Shaping a nanobody against a Ponticaulis thioesterase

The starting design is a nanobody of 114 residues that sits across a helix and the neighbouring strands of a thioesterase from Ponticaulis. The structures and the changes in binding described here all come from computation, with no measurement behind them.

The target, possibly one domain of the enzyme, is: MADNDILSFEMILTALREEAADCFTDPVLVTIDFSKIADVDPKGGEAKVQRLKSSRRVAFLKAELYQEDALIFSAKAVFKARAGLE

The starting nanobody is: QVQLQESGGGLVQAGGSLRLSCAASGSTSSISLMGWYRQAPGKQREFVAISFDGFEILAGSVKGRFTISRDNAKNTVYLQMNSLEPEDTAVYYCNVARNKKPYWGQGTQVTVSA

Structure prediction before any mutation:
Amino acid sequence: MADNDILSFEMILTALREEAADCFTDPVLVTIDFSKIADVDPKGGEAKVQRLKSSRRVAFLKAELYQEDALIFSAKAVFKARAGLE
Amino acid sequence: QVQLQESGGGLVQAGGSLRLSCAASGSTSSISLMGWYRQAPGKQREFVAISFDGFEILAGSVKGRFTISRDNAKNTVYLQMNSLEPEDTAVYYCNVARNKKPYWGQGTQVTVSA
């Protein structure tokens, strides 16, 4: 239900932020698209992030949330390096 | 241990605007995610907007019309709703996630008349 969605969003976004911070010092979210696969309590699950494509300025990331080895939630996101002095 | 208070709902004509506010109180440290969901009569509660760590995410159905913003000093999240349509009529719920636990407000009614 909505409680499961909130926790799934939090887990996915946390994992994406951590991976984006490994890519850039100050990552900026450009786009994100969520996919709900199952309405399952995500507590105790595992979020895994994959770099689909990355460069010094842009990273395409995929996050997948698993509960008991079943995919329940996913997201694809694009991050860029903050261009504050460009 | 987190209490949420929504405000700003009401009746508005189509094309109008409303601004919702939600103040969090209690044990508010380490709130990672604040957001808005809505539930129309006979429908499931659906995602509207999320503010997470400086990232702002909107559902496709409201993108371009709604804006989410957050005041961390006041632990308050706002939903600016423009170009309202009758299909936006719903109870709007504020939510936060803190330490992997969701908290919900009691909801505020938004009614958009044709």

Residues are numbered sequentially along each chain, with no antibody numbering scheme. The nanobody's framework residues Tyr37, Arg45 and Trp104, with Asn95 and Pro102 of CDR3, gather around the target's Ala2, Asp3, Ile6 and Leu7. Its Leu33, Phe47 and Ile50 meet the target's Phe9, while Ser32 hydrogen-bonds to the target's Glu10. Further along, CDR2 lays Phe52 on the helix, pairs Asp53 with the target's Arg17, and reaches the strands through Phe55 and Ile57.

Each step makes one or more substitutions in the best nanobody so far, called the reference, and is judged against it.

The first step, Leu33Phe, is expected to hurt badly. Leu33 in CDR1 rests against the target's Phe9 and Glu10, and with phenylalanine there the nanobody has no reliable placement. Both side chains are hydrophobic, so the likely trouble is shape: a rigid ring may not fit so close to the helix.

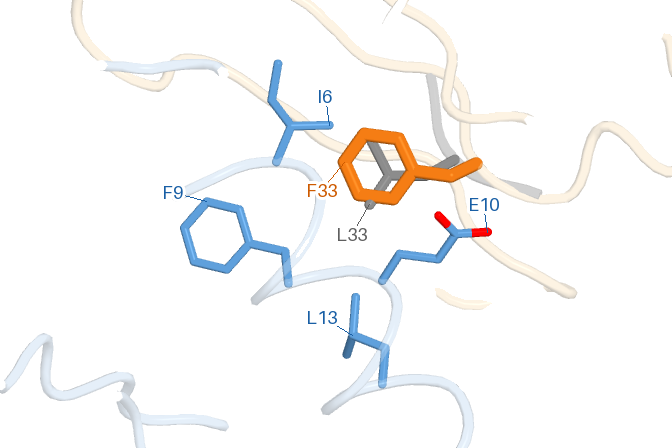
Leu33Phe, with the old side chain in gray, the new one in orange, and the target's Ile6, Phe9, Glu10 and Leu13 in blue. Each close-up shows one of several predicted models, with close polar atoms joined by dashes; the text goes by what most predictions agree on, which may be fewer bonds.

Phe55Tyr leaves predicted binding about level. The ring keeps its contacts with the target's Arg17, Leu29 and Phe79, adds Val28, and the tyrosine hydrogen-bonds to the backbone of Pro27. A hydroxyl gives up water to form such a bond, which may be why the net effect is so small. The reference keeps Phe55.

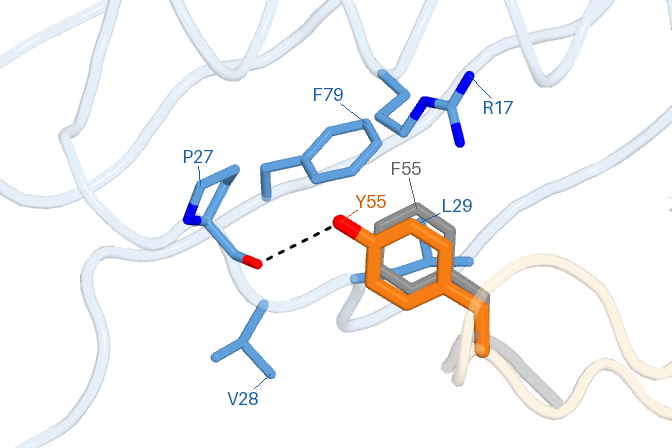
Phe55Tyr among the target's Arg17, Pro27, Val28, Leu29 and Phe79.

With Ile50Ser, the nanobody is a much poorer predicted binder. Ile50 in CDR2 presses on the target's Phe9, and the serine variant finds no dependable pose. A small polar side chain probably leaves that aromatic ring poorly covered.

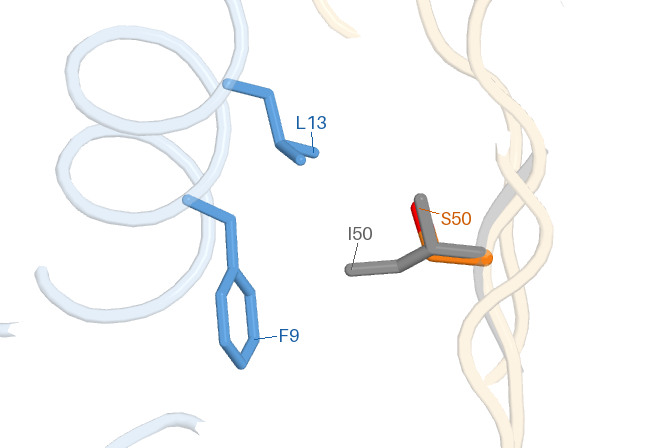
Ile50Ser, laid onto the reference pose, beside the target's Phe9 and Leu13.

Leu33Ile + Ile50Tyr + Ala97His + Pro102Tyr is far inferior by the score. The original residues face the target's helix between Asp3 and Glu10, with Ala97 only grazing it, and the variant cannot be placed with confidence. Three new rings might crowd this stretch, but no single substitution can be blamed.

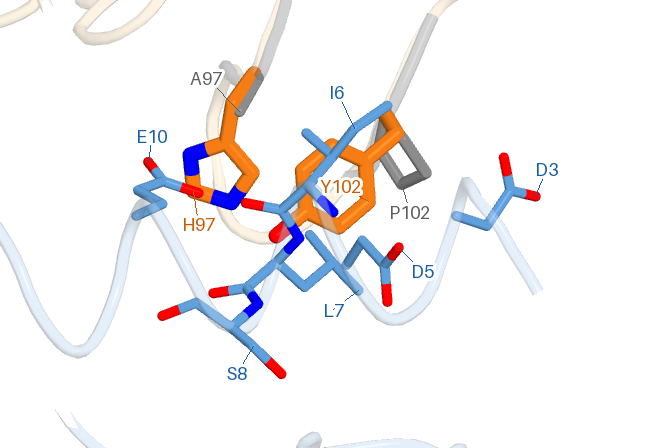
Pro102Tyr and Ala97His, laid onto the reference pose, near the target's Asp3, Ile6, Leu7 and Glu10.

Phe55Val is expected to give a weaker binder. Valine still touches the target's Leu29 and picks up Val30, but it loses Arg17 and Phe79. The nanobody's Leu33 and Phe52 also give up contacts on the helix. Since tyrosine is tolerated here, the position seems to need a side chain large enough to span helix and strands.

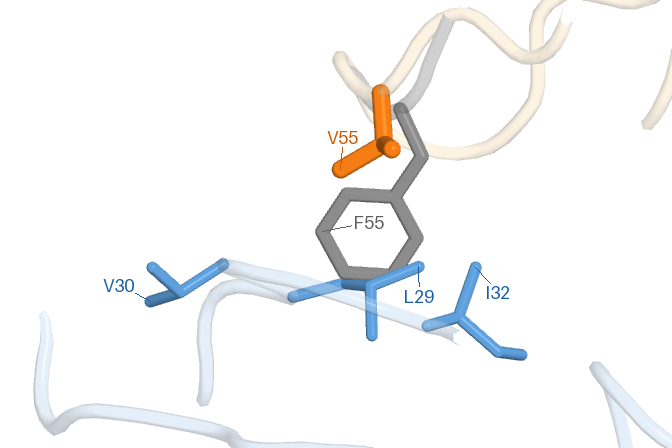
Phe55Val with the target's Leu29, Val30 and Ile32, the old binder laid onto the new pose.

The next step, Phe52Leu + Asp53Phe + Phe55Leu + Lys100Arg, is expected to hurt severely. It replaces the rings that lie on the target's Leu13, Thr14, Leu29 and Phe79, and removes the salt bridge to its Arg17. Lys100 has little contact to lose. No convincing pose emerges, and the rewritten CDR2 is a plausible cause, though the effects cannot be separated.

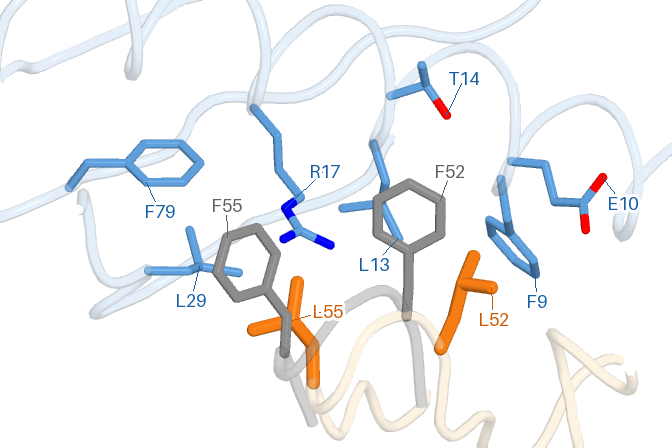
Phe52Leu and Phe55Leu facing the target's Leu13, Thr14, Arg17, Leu29 and Phe79.

Asn95Phe makes a better predicted binder. At the base of CDR3, both the old and the new residue touch the target's Ile6, while the nanobody's Tyr37 trades Ile6 for Phe9. A nonpolar ring presumably suits an isoleucine better than a polar amide does, even though the partner is unchanged. This variant becomes the reference.

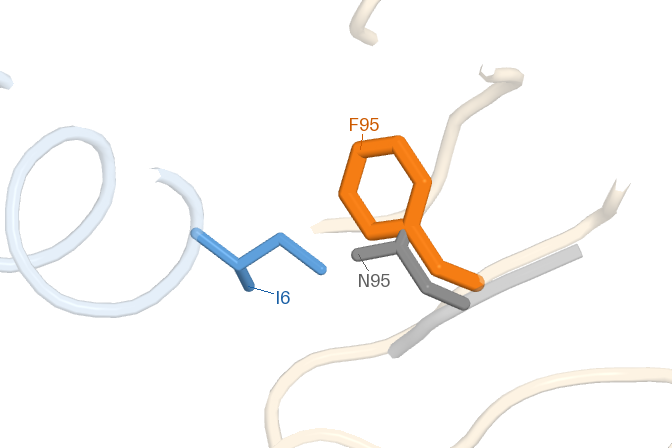
Asn95Phe next to the target's Ile6.

Ala97Leu, added to it, is expected to help as well. Alanine only brushes the target's Ile6 and Glu10, whereas leucine settles against both and against Leu7, apparently filling spare room. Elsewhere in the nanobody, Lys100 forms a salt bridge with the target's Glu10, Tyr37 regains Ile6, and Pro102 lets go of Ile6 and Leu7. The reference now carries Phe95 and Leu97.

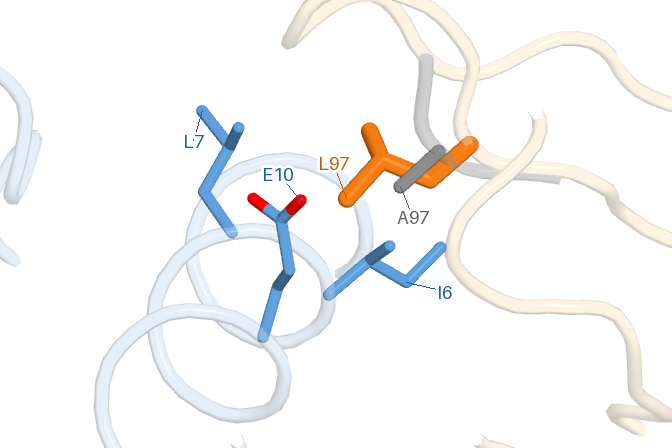
Ala97Leu with the target's Ile6, Leu7 and Glu10.

Thr28Ile + Phe95Asn + Lys100Tyr + Pro102Gly yields a far poorer predicted binder, with no trustworthy pose. Thr28 has no lasting contact with the target, but the other substitutions undo the gain at position 95, remove the salt bridge to the target's Glu10, and replace the proline beside its Asp3. Glycine may also loosen CDR3, though the share of each is unknown.

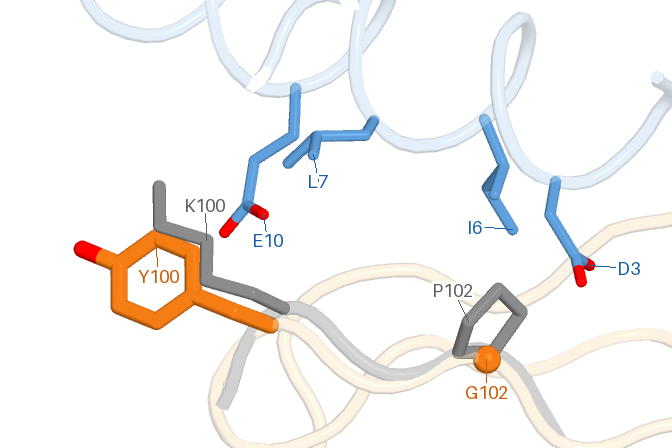
Lys100Tyr and Pro102Gly near the target's Asp3, Ile6, Leu7 and Glu10.

Phe52Gly on its own is expected to weaken binding greatly. In the reference, the ring covers the target's Leu13, Thr14 and Arg17, and glycine holds on to none of them. The nanobody's Asp53 also loses its salt bridge to Arg17, and its Leu33 parts from Glu10. The ring therefore seems both to bury surface and to keep its neighbours in position.

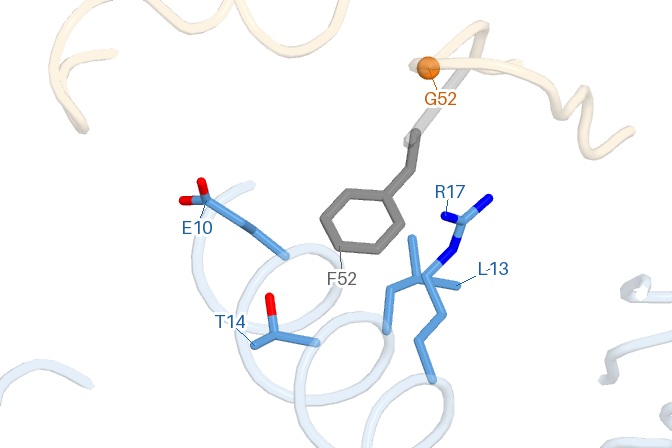
Phe52Gly opposite the target's Glu10, Leu13, Thr14 and Arg17.

Ser32Thr + Ile50Leu + Phe55Tyr + Pro102Val is superior by the score. Thr32 keeps the hydrogen bond to the target's Glu10, and Leu50 stays on its Phe9. Tyr55 gains the target's Val28 and the bond to the Pro27 backbone while leaving Arg17, and Val102 touches Ile6 as well as Asp3. These mild changes may refine the fit, but the credit belongs to the set, and Phe55Tyr alone was neutral in the starting design. All four enter the reference.

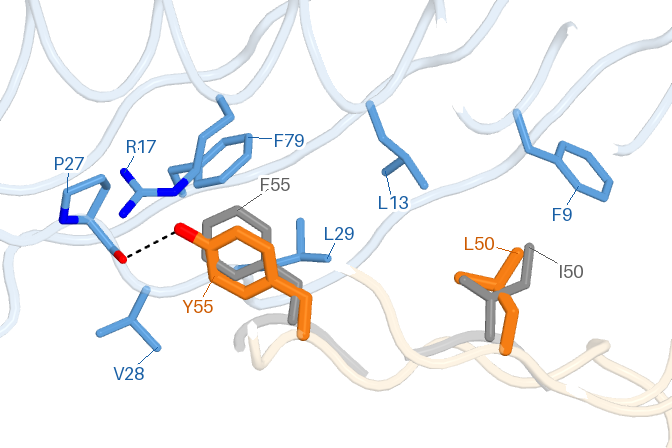
Phe55Tyr and Ile50Leu with the target's Phe9, Arg17, Pro27, Val28, Leu29 and Phe79.

Lys100Leu is roughly even with the reference by the score. Leucine keeps the contact with the target's Leu7 and adds Lys43, but the salt bridge to Glu10 goes, as does the hydrogen bond from the nanobody's Thr32. Either these polar contacts are worth little or the new packing offsets them. Lys100 stays.

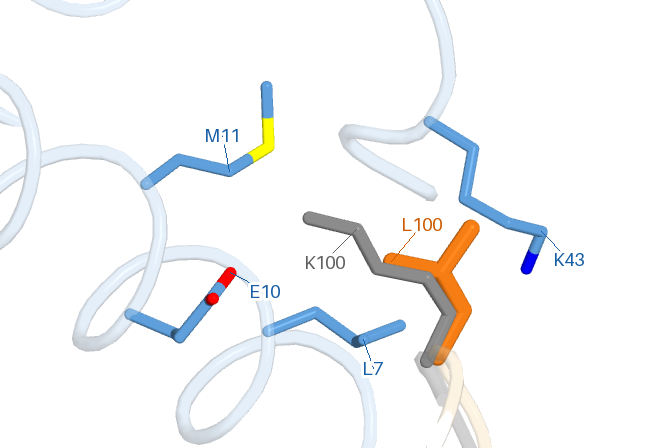
Lys100Leu near the target's Leu7, Glu10, Met11 and Lys43.

Leu33Ile + Leu50Arg + Phe52Trp + Phe95Arg is expected to be a much weaker binder, and its placement is uncertain. Arginines replace the nonpolar residues that cover the target's Phe9 and Ile6, while the side chains over its Glu10 and Leu13 change shape. Burying charge against hydrophobic surface is costly and could explain the result, but none of these substitutions is tested alone.

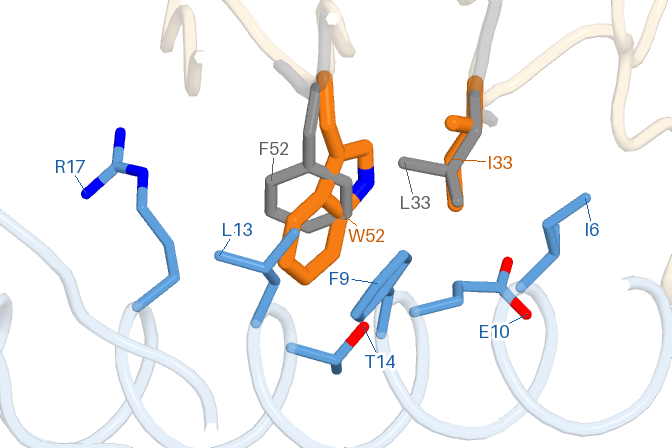
Phe52Trp and Leu33Ile, laid onto the reference pose, along the target's Ile6, Phe9, Glu10, Leu13, Thr14 and Arg17.

The variant with Phe95Ala is inferior by the score. Alanine scarcely reaches the target's Ile6, and the nanobody's Tyr55 and Lys100 slip off Val28 and Leu7, respectively. Together with the earlier asparagine comparison, this suggests that position 95 benefits from bulk as well as nonpolar character.

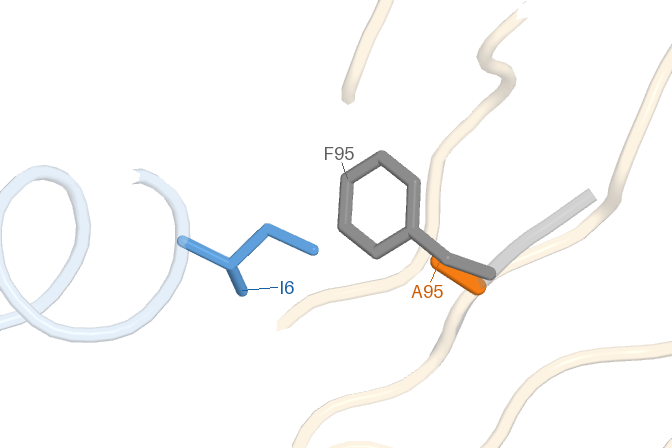
Phe95Ala beside the target's Ile6.

Leu97Phe is expected to do substantial harm. The nanobody adopts a different pose, in which the ring meets the target's Met11 and Thr14 instead of Ile6, Leu7 and Glu10. The space that leucine fills better than alanine seems too tight, or the wrong shape, for phenylalanine.

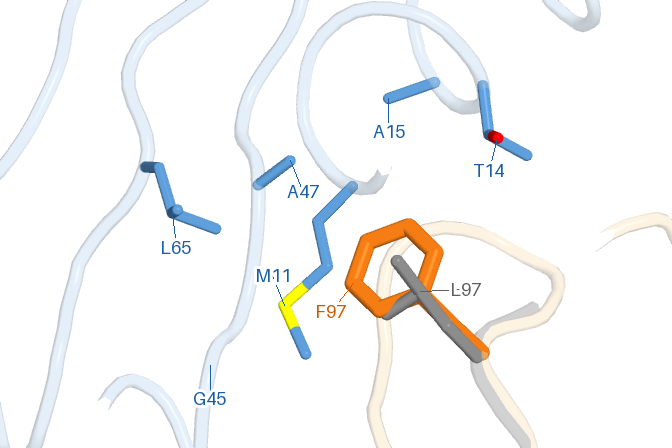
Leu97Phe with the target's Met11, Thr14 and Ala15, the old binder laid onto the new pose.

Thr32Val + Leu50Pro + Tyr55Glu + Leu97Phe is also a much poorer predicted binder. The pose shifts again, with Phe97 on the target's Met11, Thr14 and Ala15. Val32 lies against the target's Thr14 and cannot make the side-chain bond to Glu10, while Pro50 and Glu55 make no consistent contact. Leu97Phe causes a large loss by itself, so this step says little about the other three.

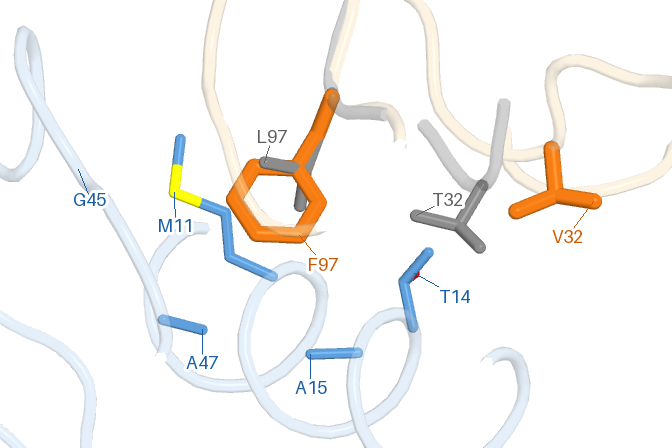
Leu97Phe and Thr32Val near the target's Met11, Thr14 and Ala15, the old binder laid onto the new pose.

Ile57Met is expected to hurt. Isoleucine sits among the target's Leu13, Leu29 and Ile32, where helix meets strands. Methionine keeps Ile32 but exchanges the two leucines for Phe9 and Phe34, and the nanobody's Tyr55 loses Val28. The compact, branched side chain probably fits this junction better than a long, flexible one.

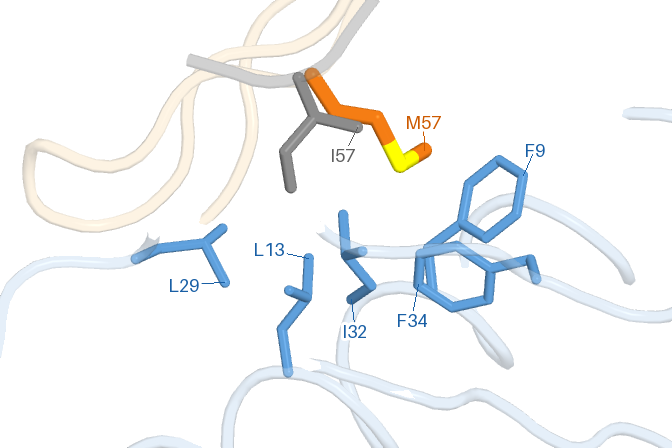
Ile57Met among the target's Phe9, Leu13, Leu29, Ile32 and Phe34.

The best design overall carries Ser32Thr + Ile50Leu + Phe55Tyr + Asn95Phe + Ala97Leu + Pro102Val. It is a far better predicted binder than the starting nanobody, and its interface is modelled with confidence.

Its sequence is: QVQLQESGGGLVQAGGSLRLSCAASGSTSSITLMGWYRQAPGKQREFVALSFDGYEILAGSVKGRFTISRDNAKNTVYLQMNSLEPEDTAVYYCFVLRNKKVYWGQGTQVTVSA

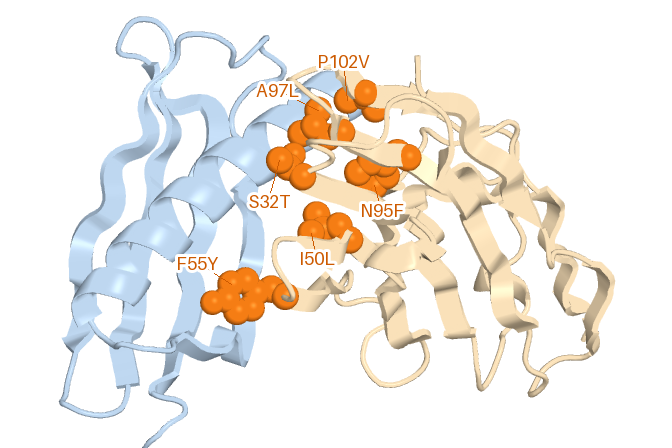
The whole final complex, with the target in pale blue, the nanobody in pale orange, and the side chains that differ from the start as orange spheres.

Against this target, the predictions favor closely fitted hydrophobic cover along the helix and onto the strands. Around the target's Ile6 and Leu7, that means a ring at nanobody position 95 and a leucine at 97, with Tyr37 and Trp104 alongside. The target's Phe9 suits an aliphatic residue such as leucine or isoleucine at 50, and leucine is preferred to phenylalanine at nearby 33. Over the target's Leu13, Thr14 and Arg17, the predictions favor keeping Phe52. Toward its Leu29, Ile32 and Phe79, they favor phenylalanine or tyrosine at 55 and isoleucine at 57.

The best design also has polar contacts from Thr32 and Lys100 to the target's Glu10, and from Asp53 to its Arg17. The Glu10 pair can be traded for packing with little predicted change, and Asp53 is never varied alone. What the predictions most clearly discourage is shrinking the side chains at 50, 52, 55 or 95, putting phenylalanine at 33 or 97, or replacing the branched residue at 57 with methionine.